Nanobody design against the phosphocarrier protein HPr

The target is HPr, a small bacterial protein that relays phosphoryl groups in the phosphotransferase system.

Target sequence: MRQVRLTLTNAVGLHARPAAVFVQTAARFRSNITVRNLTRGTPPVNAKAILAVLTLGAEHGHEIEIVAEGPDEEEAIATLQALVESRFGEDGG

The binding site covers two helical stretches of HPr, from Arg17 to Arg28 and from Glu74 to Ser86, together with the loop residues Phe29, Phe88, Gly89, Asp91 and Gly93.

Starting nanobody: QLQLVESGGGLVQAGGSMRLSCAASRNFRIFSAGWHRQAPGKQRELVAKILVFIEEYADSVKGRFTISRDNTKNTVYLQMNSLKVEDTAVYYCAARPFGQKPRYWGQGTQVTVSS

Structure prediction before any mutation:
Amino acid sequence: MRQVRLTLTNAVGLHARPAAVFVQTAARFRSNITVRNLTRGTPPVNAKAILAVLTLGAEHGHEIEIVAEGPDEEEAIATLQALVESRFGEDGG
Amino acid sequence: QLQLVESGGGLVQAGGSMRLSCAASRNFRIFSAGWHRQAPGKQRELVAKILVFIEEYADSVKGRFTISRDNTKNTVYLQMNSLKVEDTAVYYCAARPFGQKPRYWGQGTQVTVSS
Repeated sequence: MRQVRLTLTNAVGLHARPAAVFVQTAARFRSNITVRNLTRGTPPVNAKAILAVLTLGAEHGHEIEIVAEGPDEEEAIATLQALVESRFGEDGG
Repeated sequence: QLQLVESGGGLVQAGGSMRLSCAASRNFRIFSAGWHRQAPGKQRELVAKILVFIEEYADSVKGRFTISRDNTKNTVYLQMNSLKVEDTAVYYCAARPFGQKPRYWGQGTQVTVSS
């Protein structure tokens, strides 16, 4: 099991294109992946389900926790962390 | 230092196809990669990008161009089909490794589409 806690610094948080990119990326991994909004205190949801992720209400400045468990858990966490830290490719990508 | 080298450019007739390649001078794990182009007198524009697994295309090339990569060769490709005269430009490869590394650029390759 691997986990990371990250602050959303992109303008819309986990909504719209950022949410779609996040979910599509998570879906490429074999591991079970959950995400929760630590700022709002939500329960974890399936990171591979767009409607579930949208229920988090994760906005700019919110802290999220991502948990991955499975054969590619380390790569999954590293990749999703890089995605969030790059503001989903908005920082010059 | 990491260098990106584009190849595969040249002269092609309208309606034709061409495949561009972008090879890294050494192995690195690619976080994002893209193709940009600059026509004479115009600003450089994004043509296609891969962010991890997600492909994005400029509206002007959707359905005609396909970006891909071969992780075993550390190489990024742009397949260009149904080429038009307005696709004439210098095409630049860009790539960003994982980590907090800067985005790297190639020197460009000329694509000329004749009518």

All structures here are computed, and every statement about binding comes from a prediction, not a measurement. Numbering is sequential along each chain and follows no antibody scheme. Each trial edits the baseline, meaning the best binder so far, and edits carry forward only where stated.

1. F53V and E56W change two CDR2 residues. Phe53 lies against target Thr25, Arg28 and Phe29, and Glu56 forms a salt bridge with target Arg17. In predicted binding, the variant is severely impaired. It has no reliable placement on HPr. Losing the aromatic ring, the charge pair or both could be responsible.

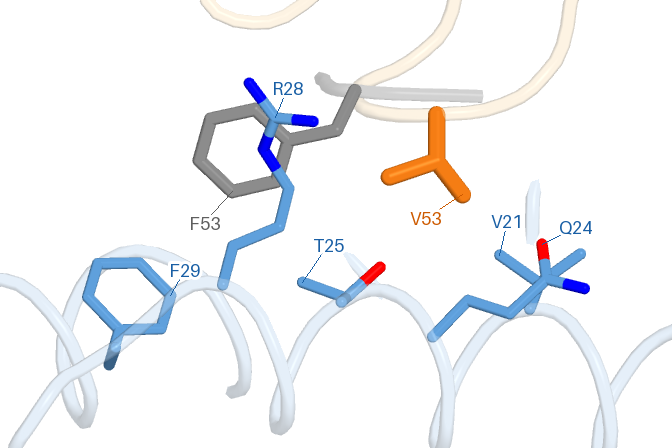
F53V beside target Thr25, Arg28 and Phe29, with the old side chain gray, the new one orange and target residues blue. In every panel, a dashed line is a polar contact in that particular model; the text follows the consensus of the predictions, so the two can differ.

2. I54V shortens a CDR2 side chain touching target Gln24, and P102T replaces a CDR3 proline with no stable contact. This pair is predicted to outperform the baseline, and both edits carry forward. Val54 meets target Val21 as well as Gln24. The smaller side chain may fit the helix better, though removing the proline could also help by relaxing CDR3.

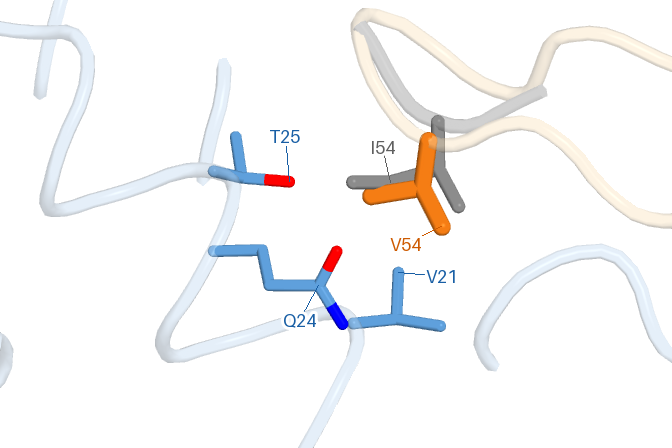
I54V with target Val21, Gln24 and Thr25.

3. R96T, F98S and R103H all fall in CDR3. Phe98 rests on target Thr79 and Ala82, while Arg96 grazes target Ser86 and Gly93, and Arg103 grazes target Asp91 through Gly93. The expectation is that these edits greatly weaken binding. No dependable complex emerges. Serine probably cannot replace the ring's nonpolar packing, and losing two positive charges near the acidic end of HPr may add to the cost.

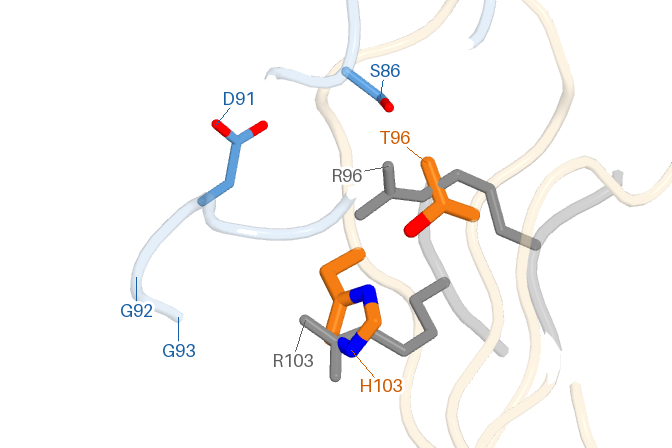
R103H and R96T with target Ser86, Asp91, Gly92 and Gly93.

4. S32T alters a CDR1 residue with no lasting contact, and F98L replaces the ring on target Thr79 and Ala82. Compared with the baseline, this binder shows a loss of predicted affinity. Leu98 touches target Ala78 instead, and Thr32 finds no partner. In CDR2, Leu51 loses target Phe88 and Val54 loses target Val21, which suggests that the whole binder sits differently.

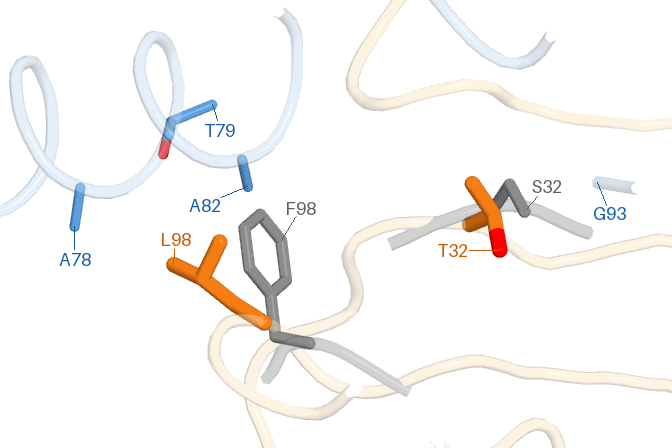
F98L and S32T with target Ala78, Thr79, Ala82 and Gly93.

5. F31V, K49Y and L51E span CDR1 and CDR2. Phe31 covers target Ala82, Leu83 and Ser86. Lys49 sits near target Arg17 and hydrogen-bonds to the Gly89 backbone, while Leu51 nestles against target Leu83, Phe88 and Gly89. Modelled binding is badly impaired. The variant cannot be placed with confidence. Burying glutamate in a nonpolar patch is a plausible cause, although no edit is isolated.

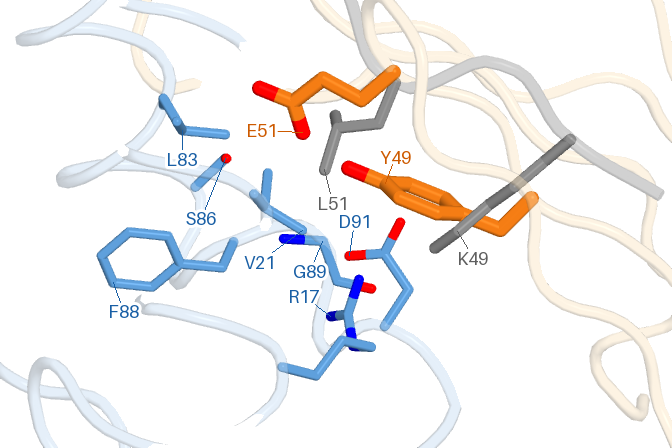
L51E and K49Y with target Arg17, Leu83, Phe88 and Gly89.

6. F28V, F31L and F98I remove three binder rings. Phe28 in CDR1 has no regular partner, Phe31 touches target Ala82, Leu83 and Ser86, and Phe98 touches target Thr79 and Ala82. The set underperforms the baseline in the prediction. Leu31 keeps only target Ala82 and Ile98 only target Thr79. Binder Leu51 gains target Val21, apparently too little to offset the thinner packing.

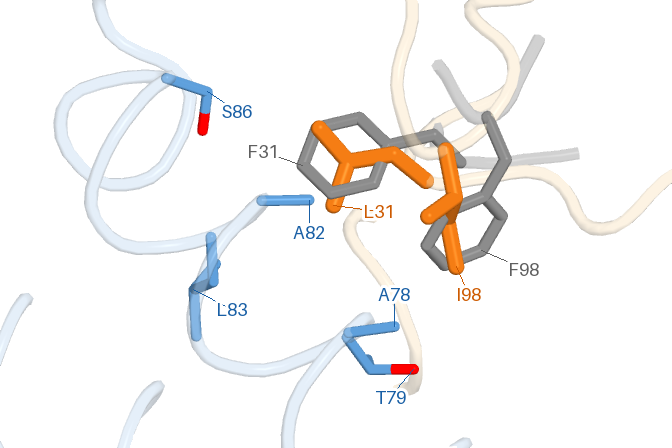
F31L and F98I with target Thr79, Ala82, Leu83 and Ser86.

7. L51S and R103S put serine in place of the leucine on target Leu83, Phe88 and Gly89 and the arginine that brushes the target's last residues. These edits are expected to weaken binding sharply. The bound arrangement is uncertain. Since Arg103 makes only light contact, loss of the leucine's hydrophobic bulk is the likelier explanation.

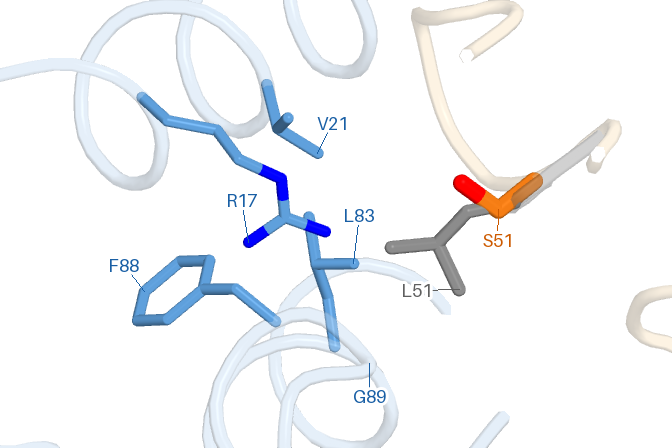
L51S, laid onto the earlier design's pose, with target Leu83, Phe88 and Gly89.

8. F31L and F98I again replace the rings flanking target Ala82, now with Q100G at a CDR3 position lacking steady contact. Relative to the baseline, the binder loses computed affinity. Leu31 and Ile98 each touch only target Ala82. Binder Arg96 gains target Ser86, but Phe53 loses target Phe29, so the reduced packing may unsettle CDR2 too.

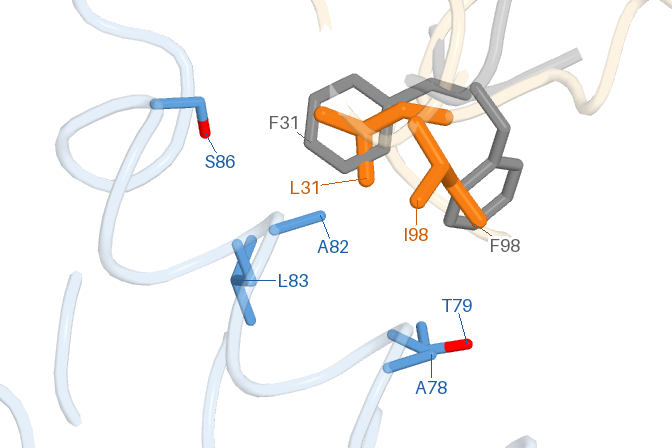
F31L and F98I with target Ala78, Thr79, Ala82 and Leu83.

9. V54I restores isoleucine where valine meets target Val21 and Gln24. R96Y replaces a light contact with target Ser86 and Gly93, and F98H changes the ring on target Thr79 and Ala82. Binding is predicted to be heavily impaired. No trustworthy pose results. Histidine may be too polar for this patch, but the other edits could contribute.

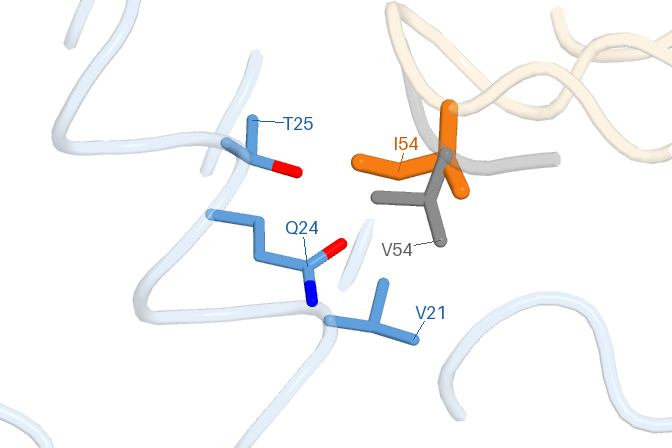
V54I with target Val21, Gln24 and Thr25.

10. K49W, E56Q and R103Y remove three charges. Lys49 bonds to the target's Gly89 backbone near Arg17, Glu56 pairs with that arginine, and Arg103 skims the target's tail. The set is modelled as falling short of the baseline. Trp49 has no stable contact, Gln56 hydrogen-bonds to target Arg17, and Tyr103 just reaches target Asp91. The weakened polar interactions seem to outweigh any relief of repulsion between Lys49 and target Arg17.

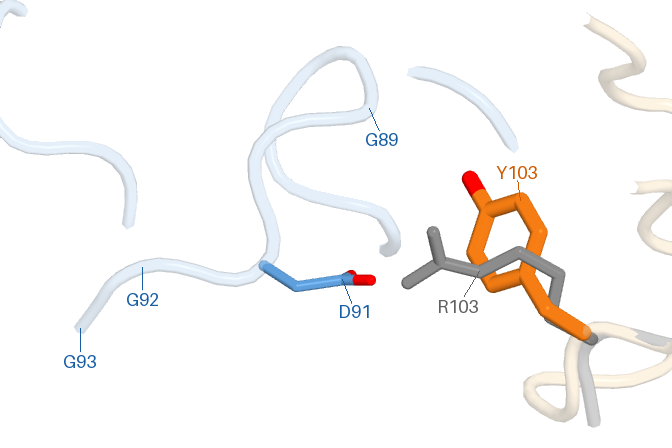
R103Y with target Gly89, Asp91, Gly92 and Gly93.

11. F31L and F98I replace the rings around target Ala82, while V52A trims a CDR2 residue resting on target Thr79. The prediction is that these edits strengthen binding, and all three join the baseline. Ala52 now touches target Thr25 and Leu83, bridging both helices. Leu31 meets target Ala82 and Leu83, and Ile98 meets the same alanine. Binder Arg96 and Lys101 gain target Gly93 and Asp91 respectively, while Lys49 leaves target Arg17 and Gly89. The same ring replacements fare worse in trials 6 and 8, so alanine may let the smaller side chains seat closer. Those trials each carry another edit, however, so the comparison is imperfect.

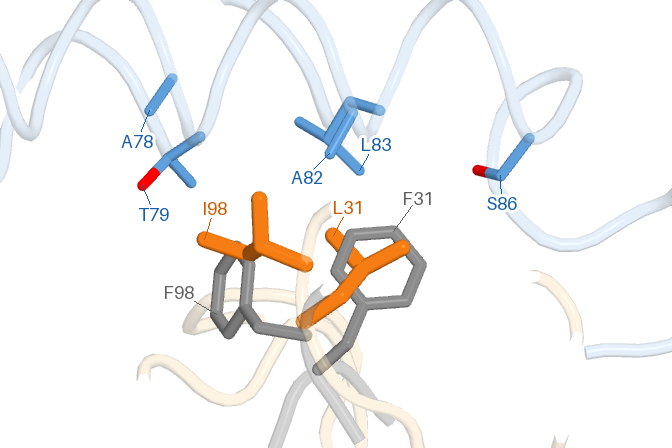
F31L and F98I with target Thr79, Ala82, Leu83 and Ser86.

12. A52V enlarges the residue between target Thr25 and Leu83, I98K puts a charge where isoleucine meets target Ala82, and T102P restores proline at a noncontacting position. Compared with the baseline, this binder shows a large loss of predicted affinity. It finds no convincing placement. Valine may crowd the helices, and lysine probably suits the nonpolar contact poorly.

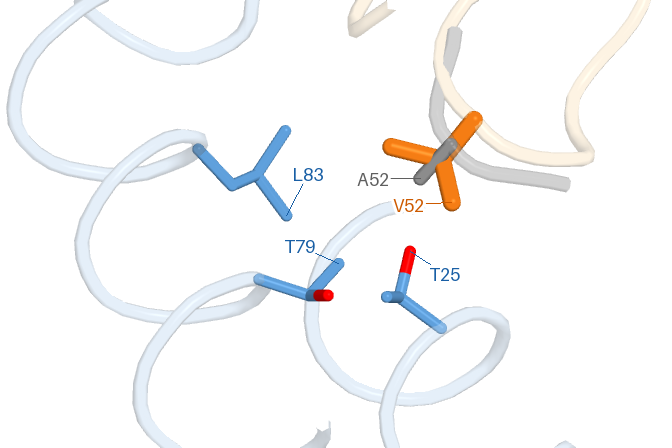
A52V with target Thr25, Thr79 and Leu83.

13. S32T, F53Q and I98V change, in order, a serine with no regular partner, the ring on target Thr25, Arg28 and Phe29, and the isoleucine on target Ala82. In computed binding, the variant is greatly impaired. Its contacts cannot be assigned reliably. As in trial 1, the missing Phe53 ring is a reasonable suspect, though not the only one.

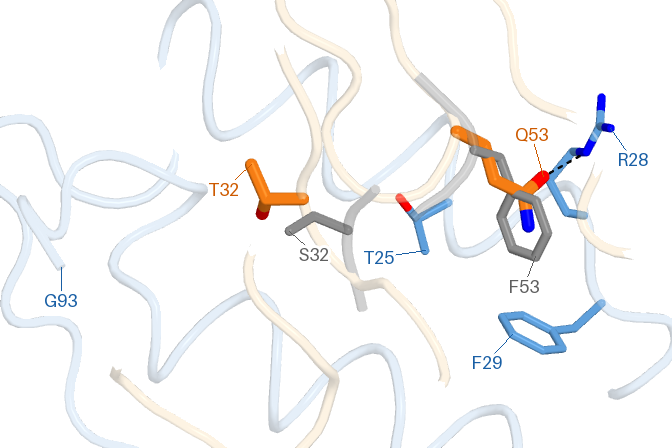
F53Q and S32T with target Thr25, Arg28, Phe29 and Gly93.

14. V54Q replaces the valine on target Val21 and Gln24, and G99V adds a side chain at a noncontacting CDR3 position. The pair is predicted to underperform the baseline. Gln54 keeps both contacts and adds a hydrogen bond to target Gln24. Meanwhile binder Arg96 trades packing on target Gly93 for Ser86, and Lys101 loses target Asp91. Val99 makes no steady contact but may distort a loop that benefits from glycine's flexibility.

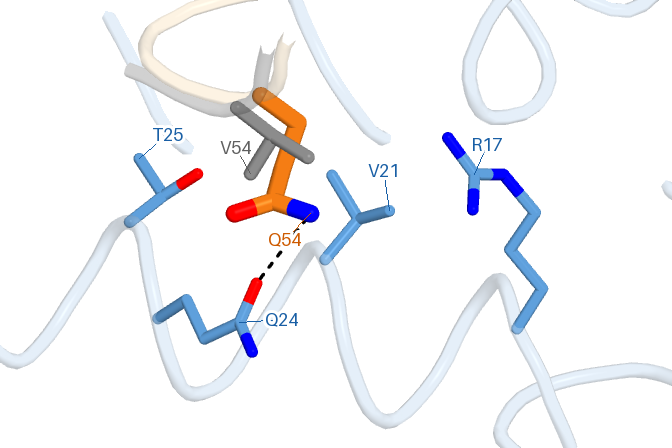
V54Q with target Arg17, Val21, Gln24 and Thr25.

15. S32Y enlarges a serine without lasting contact, and L51D replaces the leucine against target Leu83, Phe88 and Gly89. The expectation is that binding becomes far weaker. No credible complex is obtained. Aspartate is costly to strip of water, so it likely suits this hydrophobic spot poorly, and the tyrosine may also crowd the interface.

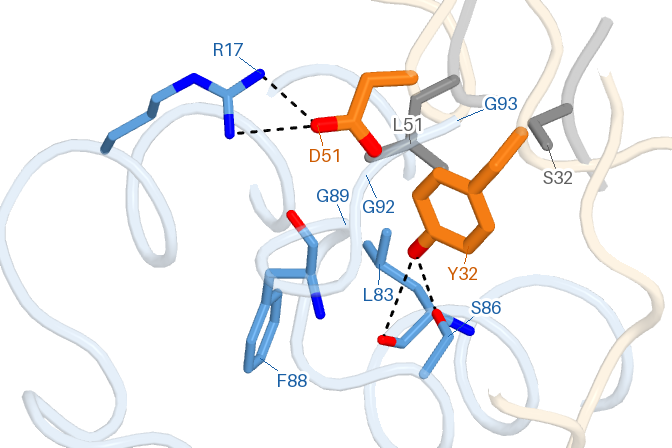
L51D and S32Y with target Leu83, Ser86, Phe88 and Gly89.

16. R29P replaces a CDR1 arginine salt-bridged to target Glu74, and I98L reshapes the side chain on target Ala82. Against the baseline, predicted affinity shows essentially no change, and neither edit is kept. Pro29 has no stable partner, Leu98 reaches target Ala78 and Ala82, Arg96 gains target Ser86, and Lys101 loses target Asp91. Either the salt bridge is worth little or the added packing compensates.

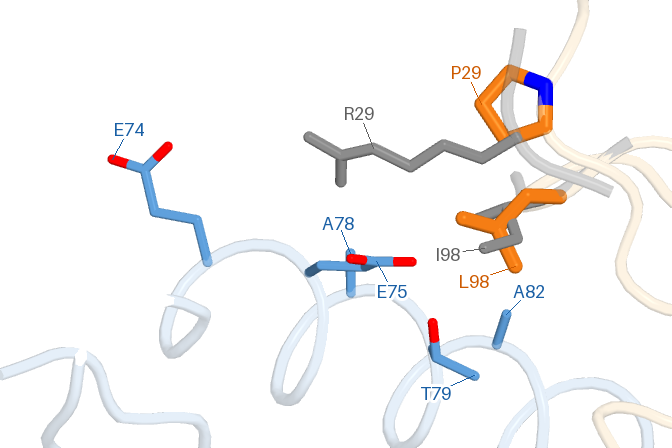
I98L and R29P with target Glu74, Ala78 and Ala82.

17. F53H changes the ring on target Thr25, Arg28 and Phe29, and G99D replaces the noncontacting CDR3 glycine. Modelled binding is severely impaired. His53 retains only target Arg28, and Asp99 finds no partner. Binder Arg103 gains a hydrogen bond to the target's Gly92 backbone, while Lys101 loses target Asp91. A smaller, more polar ring seems unable to cover the patch, although losing the glycine may matter too.

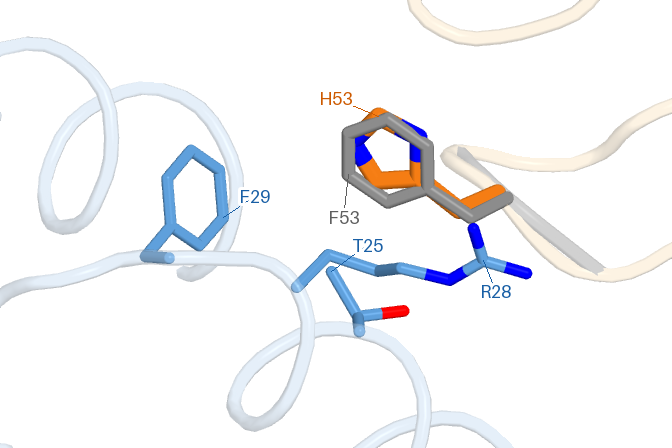
F53H with target Thr25, Arg28 and Phe29.

18. S32I and L51T introduce branched side chains in place of the unengaged CDR1 serine and the leucine on target Leu83, Phe88 and Gly89. The pair trails the baseline in predicted binding. Both new residues only graze HPr. Binder Lys49, Arg96 and Arg103 pick up contacts, but target Asp91 loses its salt bridge to Arg96 and its contact with Lys101. Threonine is probably too short and polar to fill leucine's place.

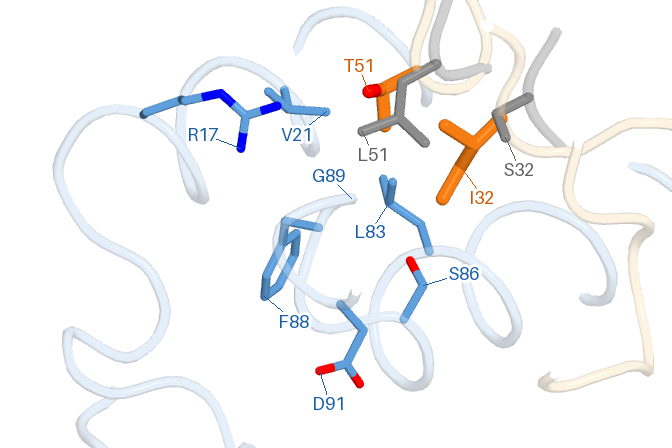
L51T and S32I with target Leu83, Ser86, Phe88, Gly89 and Asp91.

19. R29P, E55P and T102P put a proline in each CDR. Of the old residues, only Arg29 has a steady partner, target Glu74. These edits are expected to leave binding about unchanged, and the baseline stays. The salt bridge disappears, Pro55 brushes target Arg17, Pro102 stays unengaged, and Leu51 gains target Val21. Together with trial 16, this suggests that the bridge is dispensable.

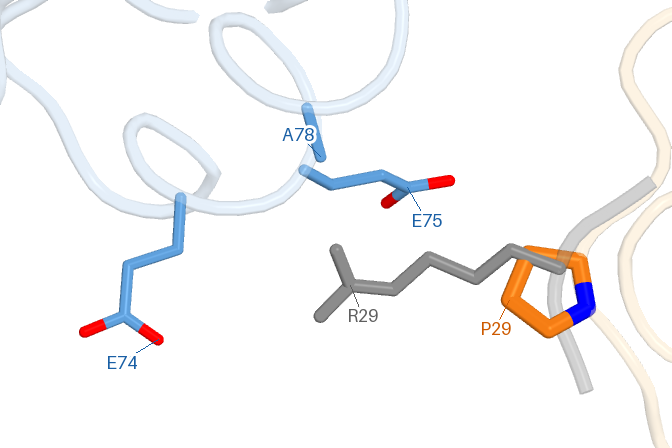
R29P with target Glu74, Glu75 and Ala78.

The best design comes from trial 11 and carries F31L, V52A, I54V, F98I and P102T. It is predicted to bind far better than the starting nanobody, with moderate confidence in the modelled interface.

Final nanobody: QLQLVESGGGLVQAGGSMRLSCAASRNFRILSAGWHRQAPGKQRELVAKILAFVEEYADSVKGRFTISRDNTKNTVYLQMNSLKVEDTAVYYCAARPIGQKTRYWGQGTQVTVSS

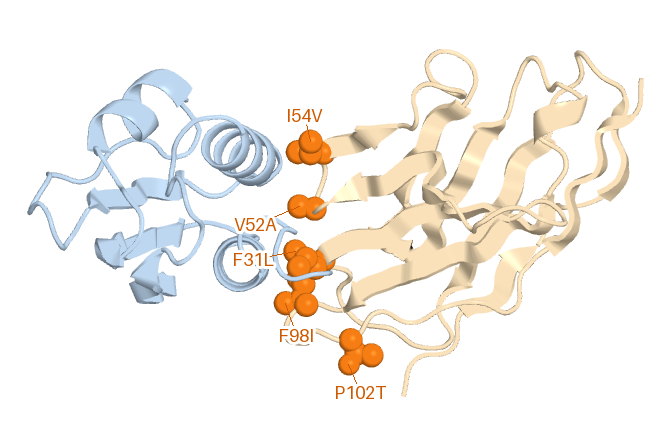
The final complex, with HPr pale blue, the nanobody pale orange and side chains that differ from the start as orange spheres.

The predictions favor a hydrophobic CDR2 laid across both HPr helices, although every trial combines edits, so individual preferences are inferred. They favor leucine at binder position 51 against target Leu83, Phe88 and Gly89, and phenylalanine at 53 against target Thr25, Arg28 and Phe29. Compact residues suit the neighboring positions: alanine at 52 between target Thr25 and Leu83, and valine at 54 on target Val21 and Gln24.

Around target Ala82, the predictions favor nonpolar side chains at binder positions 31 and 98. Leucine at 31 with isoleucine or leucine at 98 does well here only alongside Ala52. At the rim, binder Arg96 and Lys101 complement target Asp91, while the salt bridge to target Glu74 appears optional. The changes to avoid are polar or acidic residues at 51, smaller or more polar ones at 53, polar or charged ones at 98 and, less certainly, replacing Gly99.